Side-chain swaps in a nanobody directed at a phage tail assembly protein

Target, a phage tail assembly protein from Pseudomonadota, or one domain of it: MTKPIKQIASVTLEAPVIRGEQTIEVVELRRPQAGELRGLSLSDLLNMEVTAVIKLLPRISTPALLEQEVAALEPQDLVSIAAEIAGFLLPKSALEAGFQTA

Starting nanobody: QVQLVESGGGLVQAGGSLRLSCTASGRTYEIQITAWFRQAPGKERDRVSAITWRLDRIWYHDSVKGRFTISRDNAKNTVYLQMNSLKPEDTAVYYCAAALGFLVTSESDFDYWGQGTQVTVSS

Predicted structure:
């Protein structure tokens, strides 16, 4: 039996995003569709290139973050988000035999 | 920068067990993947196992599946390799290595390396 493809990931921010009276503590990330990747390099995303992450995140985040909010994230939060994005993009075929739930 | 220190190597009889540790220091939040490599005398360095720090992805070379288990303790910045049912062919210097991105296919994609720890398995 094949596991369903992961569609959503959640990241709890070390430093919440403050938007007026609103406090965003958890960011939900959706698996990007091809259209949402337009203009972005998959290689850059998998290599943790910051500019690519800043551009992608507003397209796939809930609540939808502004680019300026993404650019102001603590580095550890940005890395956590970028790693979840990489999890959506990494091919399963060559590595699936070795992957296990930790 | 990032520094890696291996420990736990030694001499063990065939069928025995050892646990290797790889402790990271410095800017450890930059590490995405830690992997174990090994190099037997006169041979090229081979990938043994890999683990992601923030995803639930683990990889094992076929030659060690079912015998070796990789794990991590994020609070201690440490990756472990539990090696069971050891065989003389497992004799090698074991290195841990860290990659800052996810595009890894060979040792050249790993940016930081430990000094290595010797594992010797006698018959």
């Amino acid at each position: 039996m094949t596991k369903p493809i992961k569609q959503i990931a959640s990241v709890t921010l070390e430093a919440p995003v403050i938007r007026g009276e609103q406090t965003i503590e958890v960011v939900e990330l959706r698996r990007p569709q091809a259209g949402e990747l337009r203009g972005l390099s998959l290689s850059d995303l998998l290599n943790m290139e910051v500019t690519a992450v800043i551009k992608l995140l507003p397209r796939i985040s809930t609540p939808a973050l502004l680019e300026q909010e993404v650019a102001a994230l603590e580095p550890q939060d940005l890395v956590s988000i970028a790693a979840e994005i990489a999890g959506f993009l990494l091919p399963k075929s060559a590595l699936e035999a070795g992957f296990q739930t930790a | 920068q990032v520094q890696l220190v291996e420990s736990g190597g030694g001499l063990v009889q065939a069928g025995g067990s050892l646990r290797l540790s790889c402790t990271a220091s410095g800017r450890t939040y930059e590490i995405q993947i830690t992997a174990w490599f090994r190099q037997a005398p006169g041979k090229e360095r081979d990938r043994v196992s890999a683990i992601t720090w923030r995803l639930d992805r683990i990889w094992y070379h076929d030659s060690v599946k079912g015998r070796f288990t990789i794990s991590r303790d994020n609070a201690k910045n440490t990756v472990y390799l539990q090696m069971n049912s050891l065989k003389p062919e497992d004799t090698a210097v074991y290195y841990c290595a860290a990659a800052l991105g996810f595009l890894v296919t060979s040792e050249s994609d790993f940016d930081y390396w430990g000094q290595g720890t010797q594992v010797t398995v006698s018959s």

The site is largely helical. The binder's CDR1 loop meets target Met48, Pro75 and Gln76, CDR2 meets Ala83, Gly87 and Leu95, and CDR3 spans target residues from Ser43 to Met48 and from Ala83 to Leu90. Numbering runs sequentially along each chain and follows no antibody scheme.

All structures and outcomes here are computed, with each verdict resting on a predicted interface rather than an experiment. Each variant is made from and compared with the template, the best design so far. Swapped residues always belong to the binder.

Tyr29Asp replaces a ring that rests against target Pro75 and Gln76. The swap is predicted to weaken binding. No reliable pose emerges, but a short, charged group is probably a poor cover for proline.

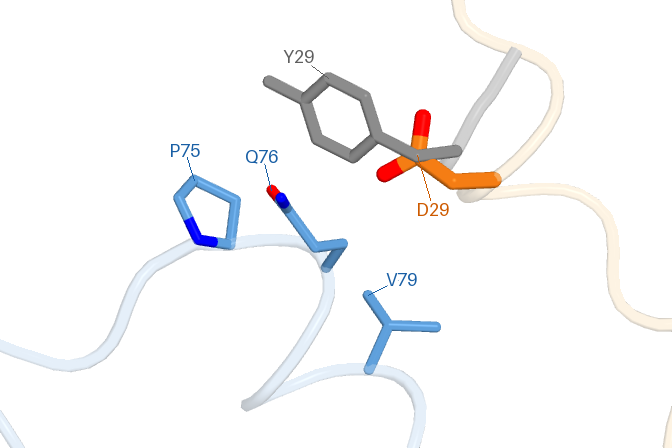
Tyr29Asp beside target Pro75, Gln76 and Val79, with the old side chain gray, the new one orange and target residues blue. Dashes in these pictures mark polar contacts in a single prediction; some don't hold up in repeat predictions, and the text doesn't count them.

Arg54Lys/Ile58Thr/Leu103Ile alters an arginine touching target Ala83, an isoleucine with no stable partner, and a leucine against target Ser43, Leu46 and Asn47. The variant scores below the template. Its placement is uncertain, and no single swap can be blamed.

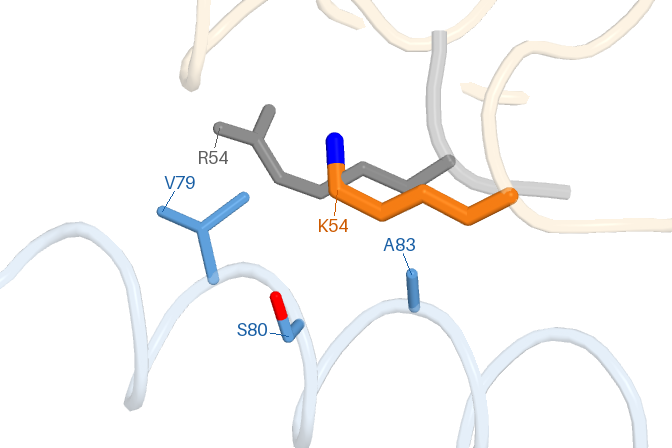
Arg54Lys near target Val79, Ser80 and Ala83.

Leu55Arg puts a charge where leucine lies over target Gly87. The modelled interaction gets weaker, without a dependable pose. Glycine leaves the helix surface exposed, which may favor a nonpolar cover over a group that needs water.

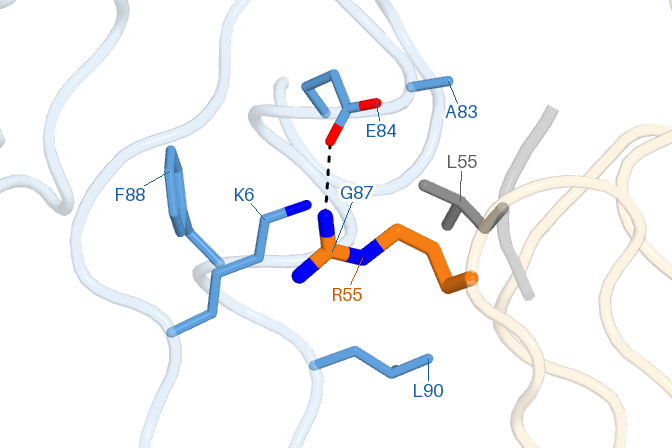
Leu55Arg near target Glu84, Gly87 and Leu90.

Gln32Trp enlarges the side chain touching target Met48. This variant is predicted to bind worse. Its contacts cannot be assigned, though the rigid indole may fit badly where a flexible chain can adjust.

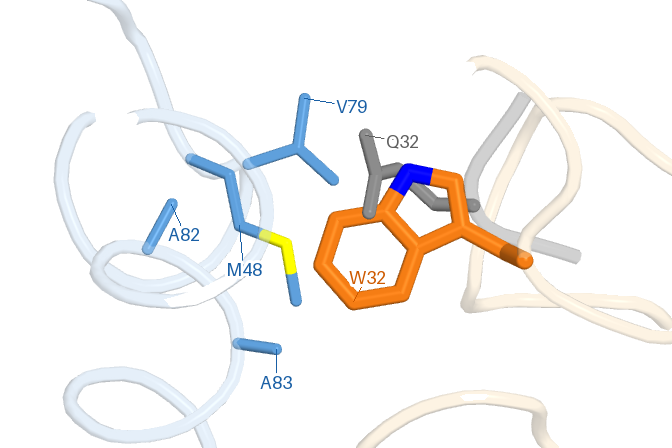
Gln32Trp near target Met48, Val79 and Ala83.

Tyr29Met/Gln32Arg changes both the ring on target Pro75 and Gln76 and the glutamine on target Met48. It scores level with the template and is not kept. Arg32 still reaches Met48, while Met29 has no lasting contact. Binder Ile33 and Trp53 pick up target Leu95 and Val79 respectively, perhaps offsetting losses here and in CDR3.

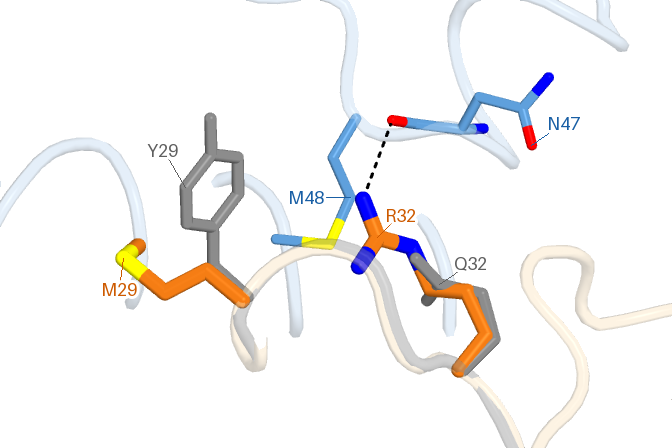
Tyr29Met/Gln32Arg near target Asn47 and Met48, with the old binder overlaid on the new pose.

Tyr29Thr trades the same ring on target Pro75 and Gln76 for a small, neutral residue. The modelled interface deteriorates, leaving no trustworthy pose. Together with the aspartate result, this suggests that lost size or nonpolar surface matters even without added charge.

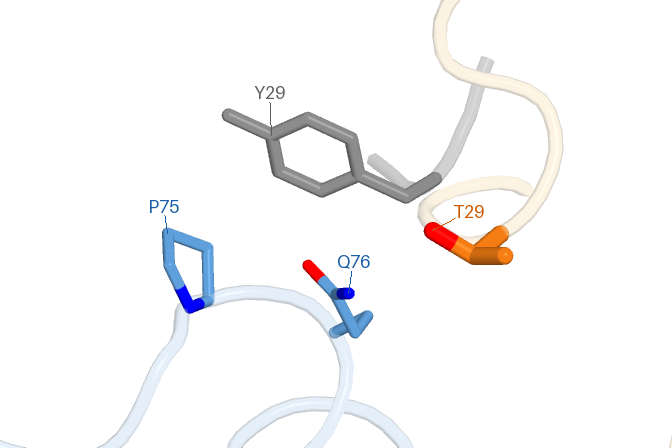
Tyr29Thr beside target Pro75 and Gln76.

Trp59Gln/Gly101Tyr replaces a tryptophan on target Leu95 and a glycine that grazes target Leu46, Asn47 and Met48. Predicted binding is essentially unchanged, so the template stays. Gln59 meets target Leu95 and Glu96, and Tyr101 meets Asn47, but binder Phe102 and Leu103 release Met48 and Asn47. Gains and losses may cancel.

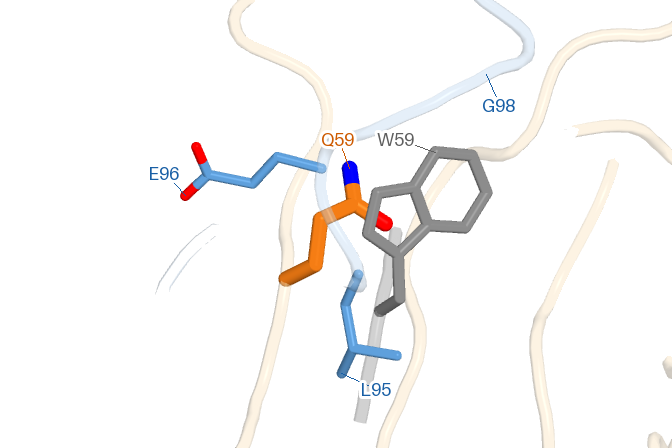
Trp59Gln near target Leu95, Glu96 and Gly98.

Tyr29Phe/Phe102Tyr removes a hydroxyl from the ring on target Pro75 and Gln76 and adds one to Phe102, which contacts target Met48, Ala83, Ala86 and Leu90 and shares a backbone hydrogen bond with Leu46. The pair is predicted to strengthen binding and enters the template. Phe29 now also reaches target Val79, Tyr102 keeps all its partners except Ala83, and binder Ala35 meets target Phe99. A less polar ring may suit the proline and valine, although neither swap is tested alone.

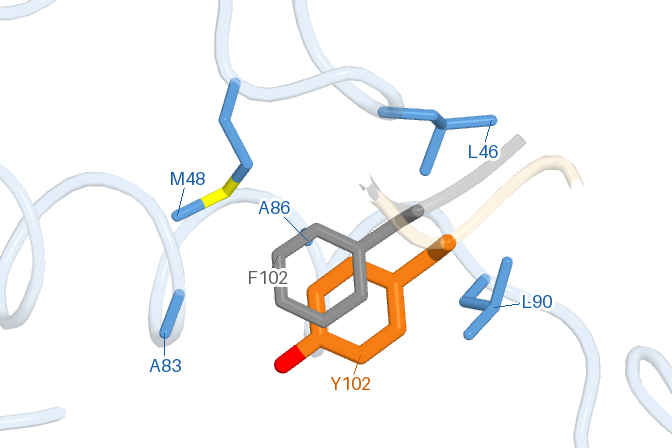
Phe102Tyr among target Leu46, Met48, Ala83, Ala86 and Leu90.

Thr105Ser takes a methyl group from a residue just brushing target Gly98. The variant scores about the same and is set aside. Ser105 settles against Gly98 while binder Ala35 leaves target Phe99, apparently an even exchange.

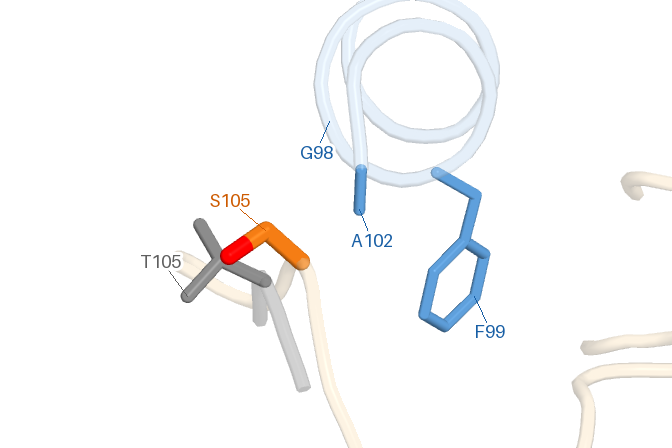
Thr105Ser near target Gly98, Phe99 and Ala102.

Arg54Leu removes the charge beside target Ala83. The modelled interaction holds steady, and the template keeps arginine. Leucine touches the same alanine, suggesting that a hydrocarbon chain is enough here.

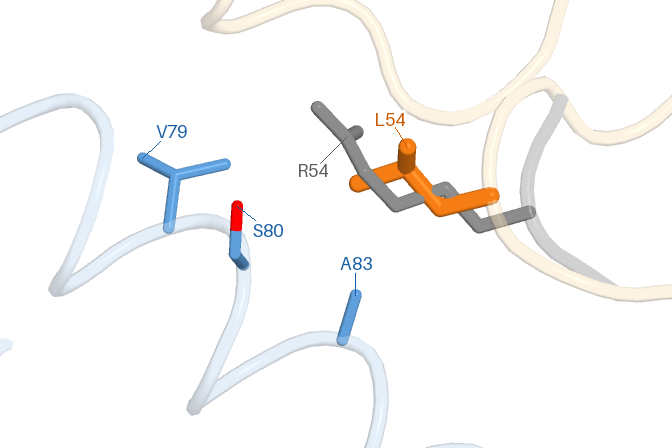
Arg54Leu near target Val79, Ser80 and Ala83.

Arg57Thr shortens a side chain that hydrogen-bonds to the backbone of target Leu90 and Pro91. The modelled interface improves, and the swap is carried forward. Thr57 lies against target Leu95, binder Ile33 gains target Phe99 as binder Ala35 and Arg47 lose it, and binder Arg47 and Trp59 make new contacts with target Gln100. The smaller residue may let this helix seat better, outweighing the lost hydrogen bonds.

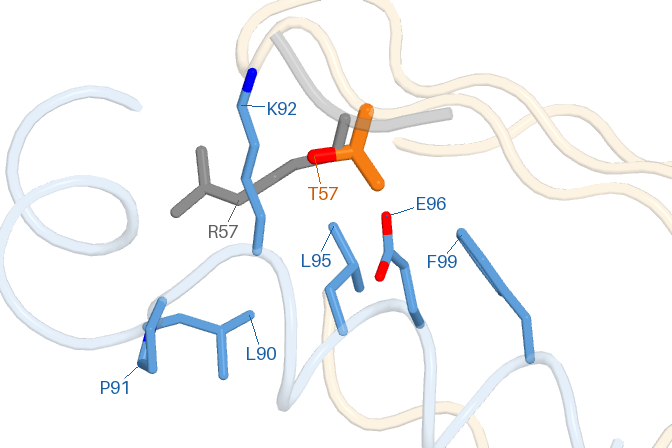
Arg57Thr near target Leu90, Pro91 and Leu95.

Ile33Ala/Thr57Asn changes the residues lying on target Phe99 and Leu95 respectively. The variant is predicted to bind far worse and cannot be placed reliably. Both swaps withdraw nonpolar surface from hydrophobic partners, a plausible cause, but their shares are unknown.

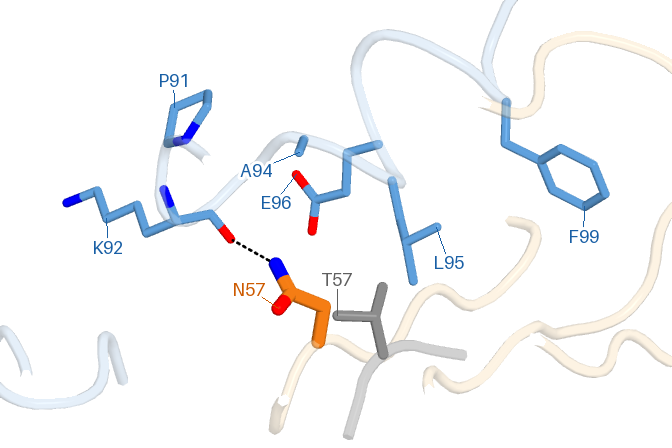
Thr57Asn near target Lys92, Leu95 and Phe99.

Ile58Thr/Trp59Glu replaces an isoleucine that skims target Glu96 and a tryptophan that covers Glu96, Phe99 and Gln100, hydrogen-bonding to the last. The modelled interaction gets weaker. Thr58 has no regular partner, and Glu59 touches target Leu95, Glu96 and Phe99 but loses Gln100. Repulsion from nearby Glu96 and loss of the ring probably contribute.

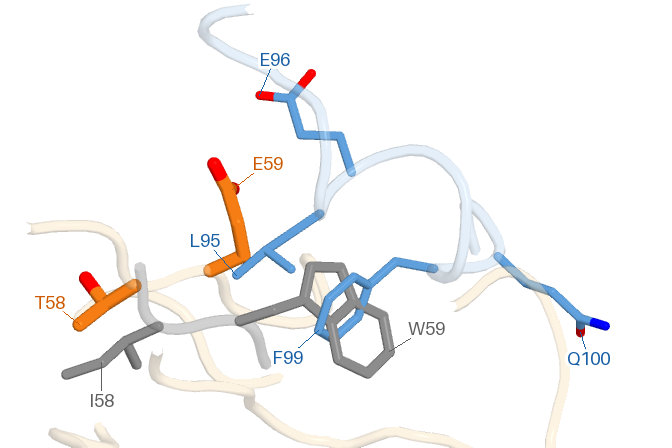
Ile58Thr/Trp59Glu near target Leu95, Glu96, Phe99 and Gln100.

Ala35Met lengthens a residue that now has no consistent target contact. It scores above the template and replaces it. Met35 reaches target Phe99 and Ala102, while binder Val104 gains Phe99 and Thr57 gains target Lys92. Methionine seems to fill space beside the target's aromatic ring, more than repaying the hydrogen bond that binder Trp59 loses.

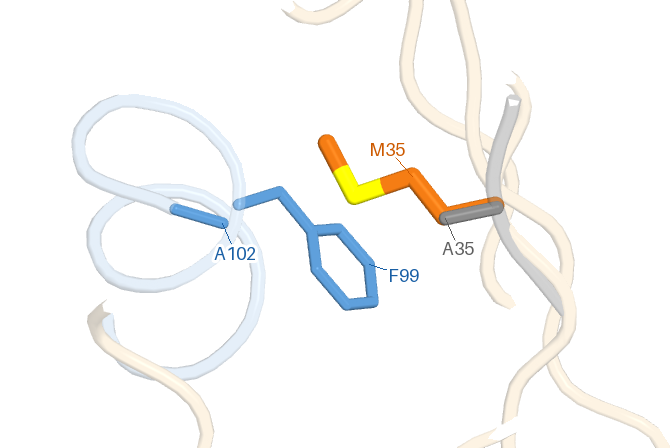
Ala35Met beside target Phe99 and Ala102.

Leu55Trp/Leu100Val/Thr105Leu alters the leucine over target Gly87, another at the fringe of target Met48, and a threonine with a backbone hydrogen bond to target Thr101. The variant is predicted to bind better and becomes the template. Trp55 spreads across target Ala86, Gly87, Leu90 and Leu95, whereas Val100 and Leu105 repeat their predecessors' contacts. Broader nonpolar coverage is a likely explanation, though the tryptophan's effect is not isolated.

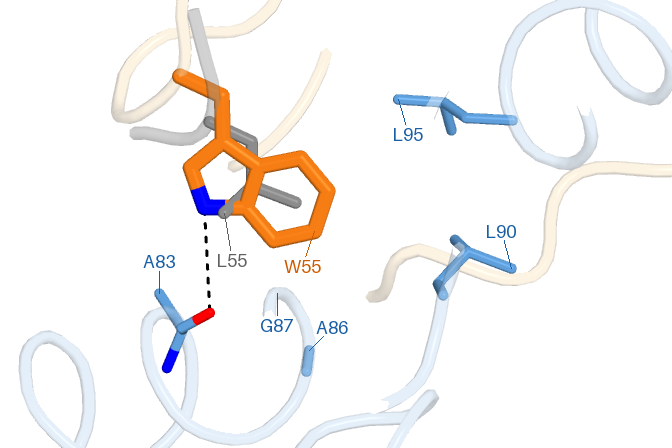
Leu55Trp among target Ala86, Gly87, Leu90 and Leu95.

Leu103Glu/Val104Ser/Ser106Phe replaces the leucine on target Ser43, Leu46 and Asn47, the valine on target Phe99, and a serine marginally near target Thr101 and Ala102. The modelled interface deteriorates sharply. Glu103 hydrogen-bonds to Ser43 but leaves Leu46, Ser104 loses Phe99, and Phe106 meets target Gly98. The new contacts apparently cannot make up for the lost hydrophobic packing.

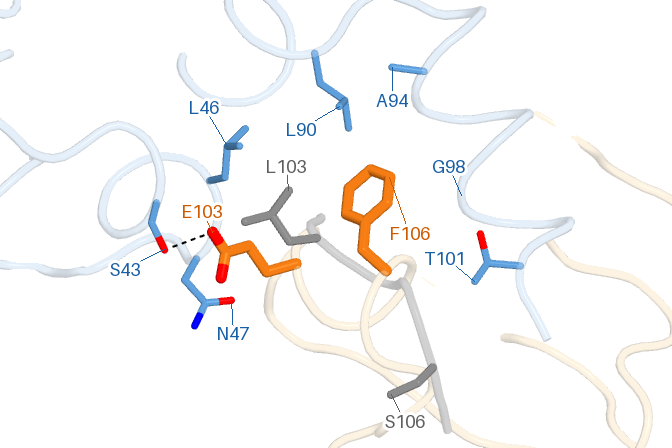
Leu103Glu and Ser106Phe with target Ser43, Leu46, Asn47 and Gly98.

Leu103Phe changes only the leucine on target Ser43, Leu46 and Asn47. The swap is predicted to weaken binding. Phenylalanine still touches Ser43 and Leu46, with a backbone hydrogen bond to Asn47, so the contacts offer little explanation. Leucine's shape may simply fit better.

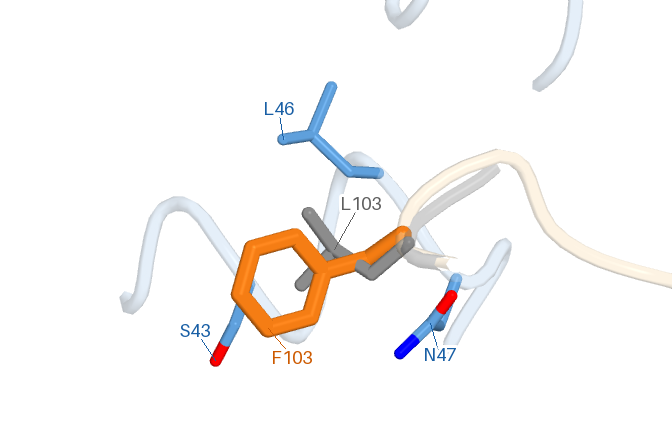
Leu103Phe beside target Ser43, Leu46 and Asn47.

Trp59Asp removes a ring that rests on target Phe99 and Gln100 and, in this template, again hydrogen-bonds to Gln100. The variant scores far below the template. Asp59 retains only Phe99, binder Arg47 also loses Gln100, and binder Met35 loses target Ala102. A short acid probably cannot support this end of the target.

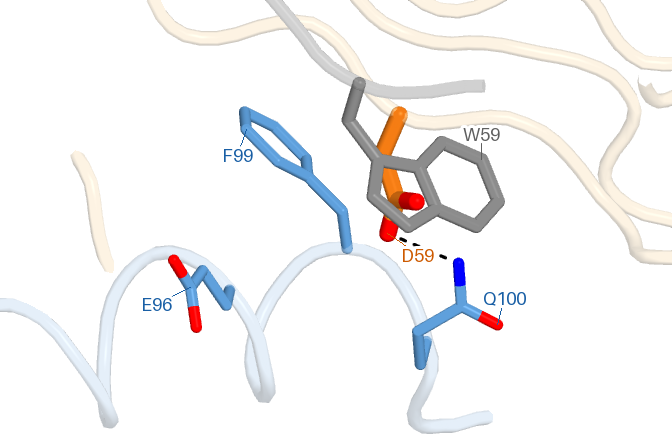
Trp59Asp near target Glu96, Phe99 and Gln100.

The best design overall carries Tyr29Phe/Ala35Met/Leu55Trp/Arg57Thr/Leu100Val/Phe102Tyr/Thr105Leu. It is predicted to bind far better than the starting nanobody, and its interface is modelled with confidence.

Final nanobody: QVQLVESGGGLVQAGGSLRLSCTASGRTFEIQITMWFRQAPGKERDRVSAITWRWDTIWYHDSVKGRFTISRDNAKNTVYLQMNSLKPEDTAVYYCAAAVGYLVLSESDFDYWGQGTQVTVSS

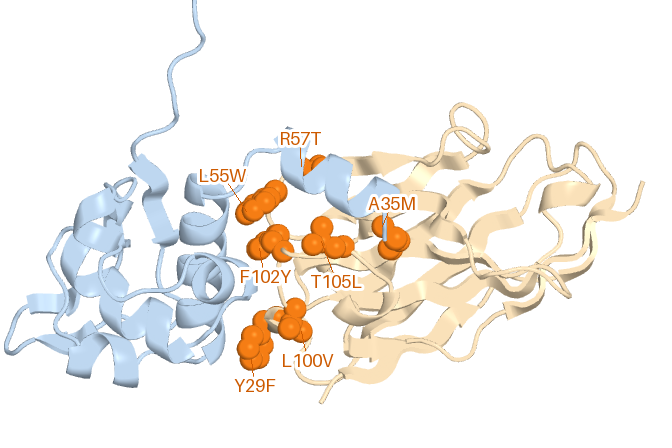
The final complex, with the target pale blue, the binder pale orange and side chains that differ from the start as orange spheres.

Against this target, the predictions favor well-fitted, mostly nonpolar packing. Target Phe99 is surrounded by binder Ile33, Met35, Ala50, Trp59 and Val104, while binder Arg47 and Trp59 hydrogen-bond to target Gln100. The best-supported gains, each tested alone, are a long methionine at binder position 35 and a compact threonine at 57, beside target Leu95. Aromatic residues are favored at 29 against target Pro75 and Val79, at 55 over target Gly87, and at 102 with its backbone bond to target Leu46, though those gains come from combined swaps. Leucine remains preferred at 103, while positions 54 and 105 tolerate some change.

The predictions disfavor small polar residues at binder position 29, tryptophan at 32, arginine at 55, acids at 59 and phenylalanine at 103. They also argue against stripping nonpolar surface from positions 33 and 57 together, or from 103 and 104, even when a new hydrogen bond comes in return.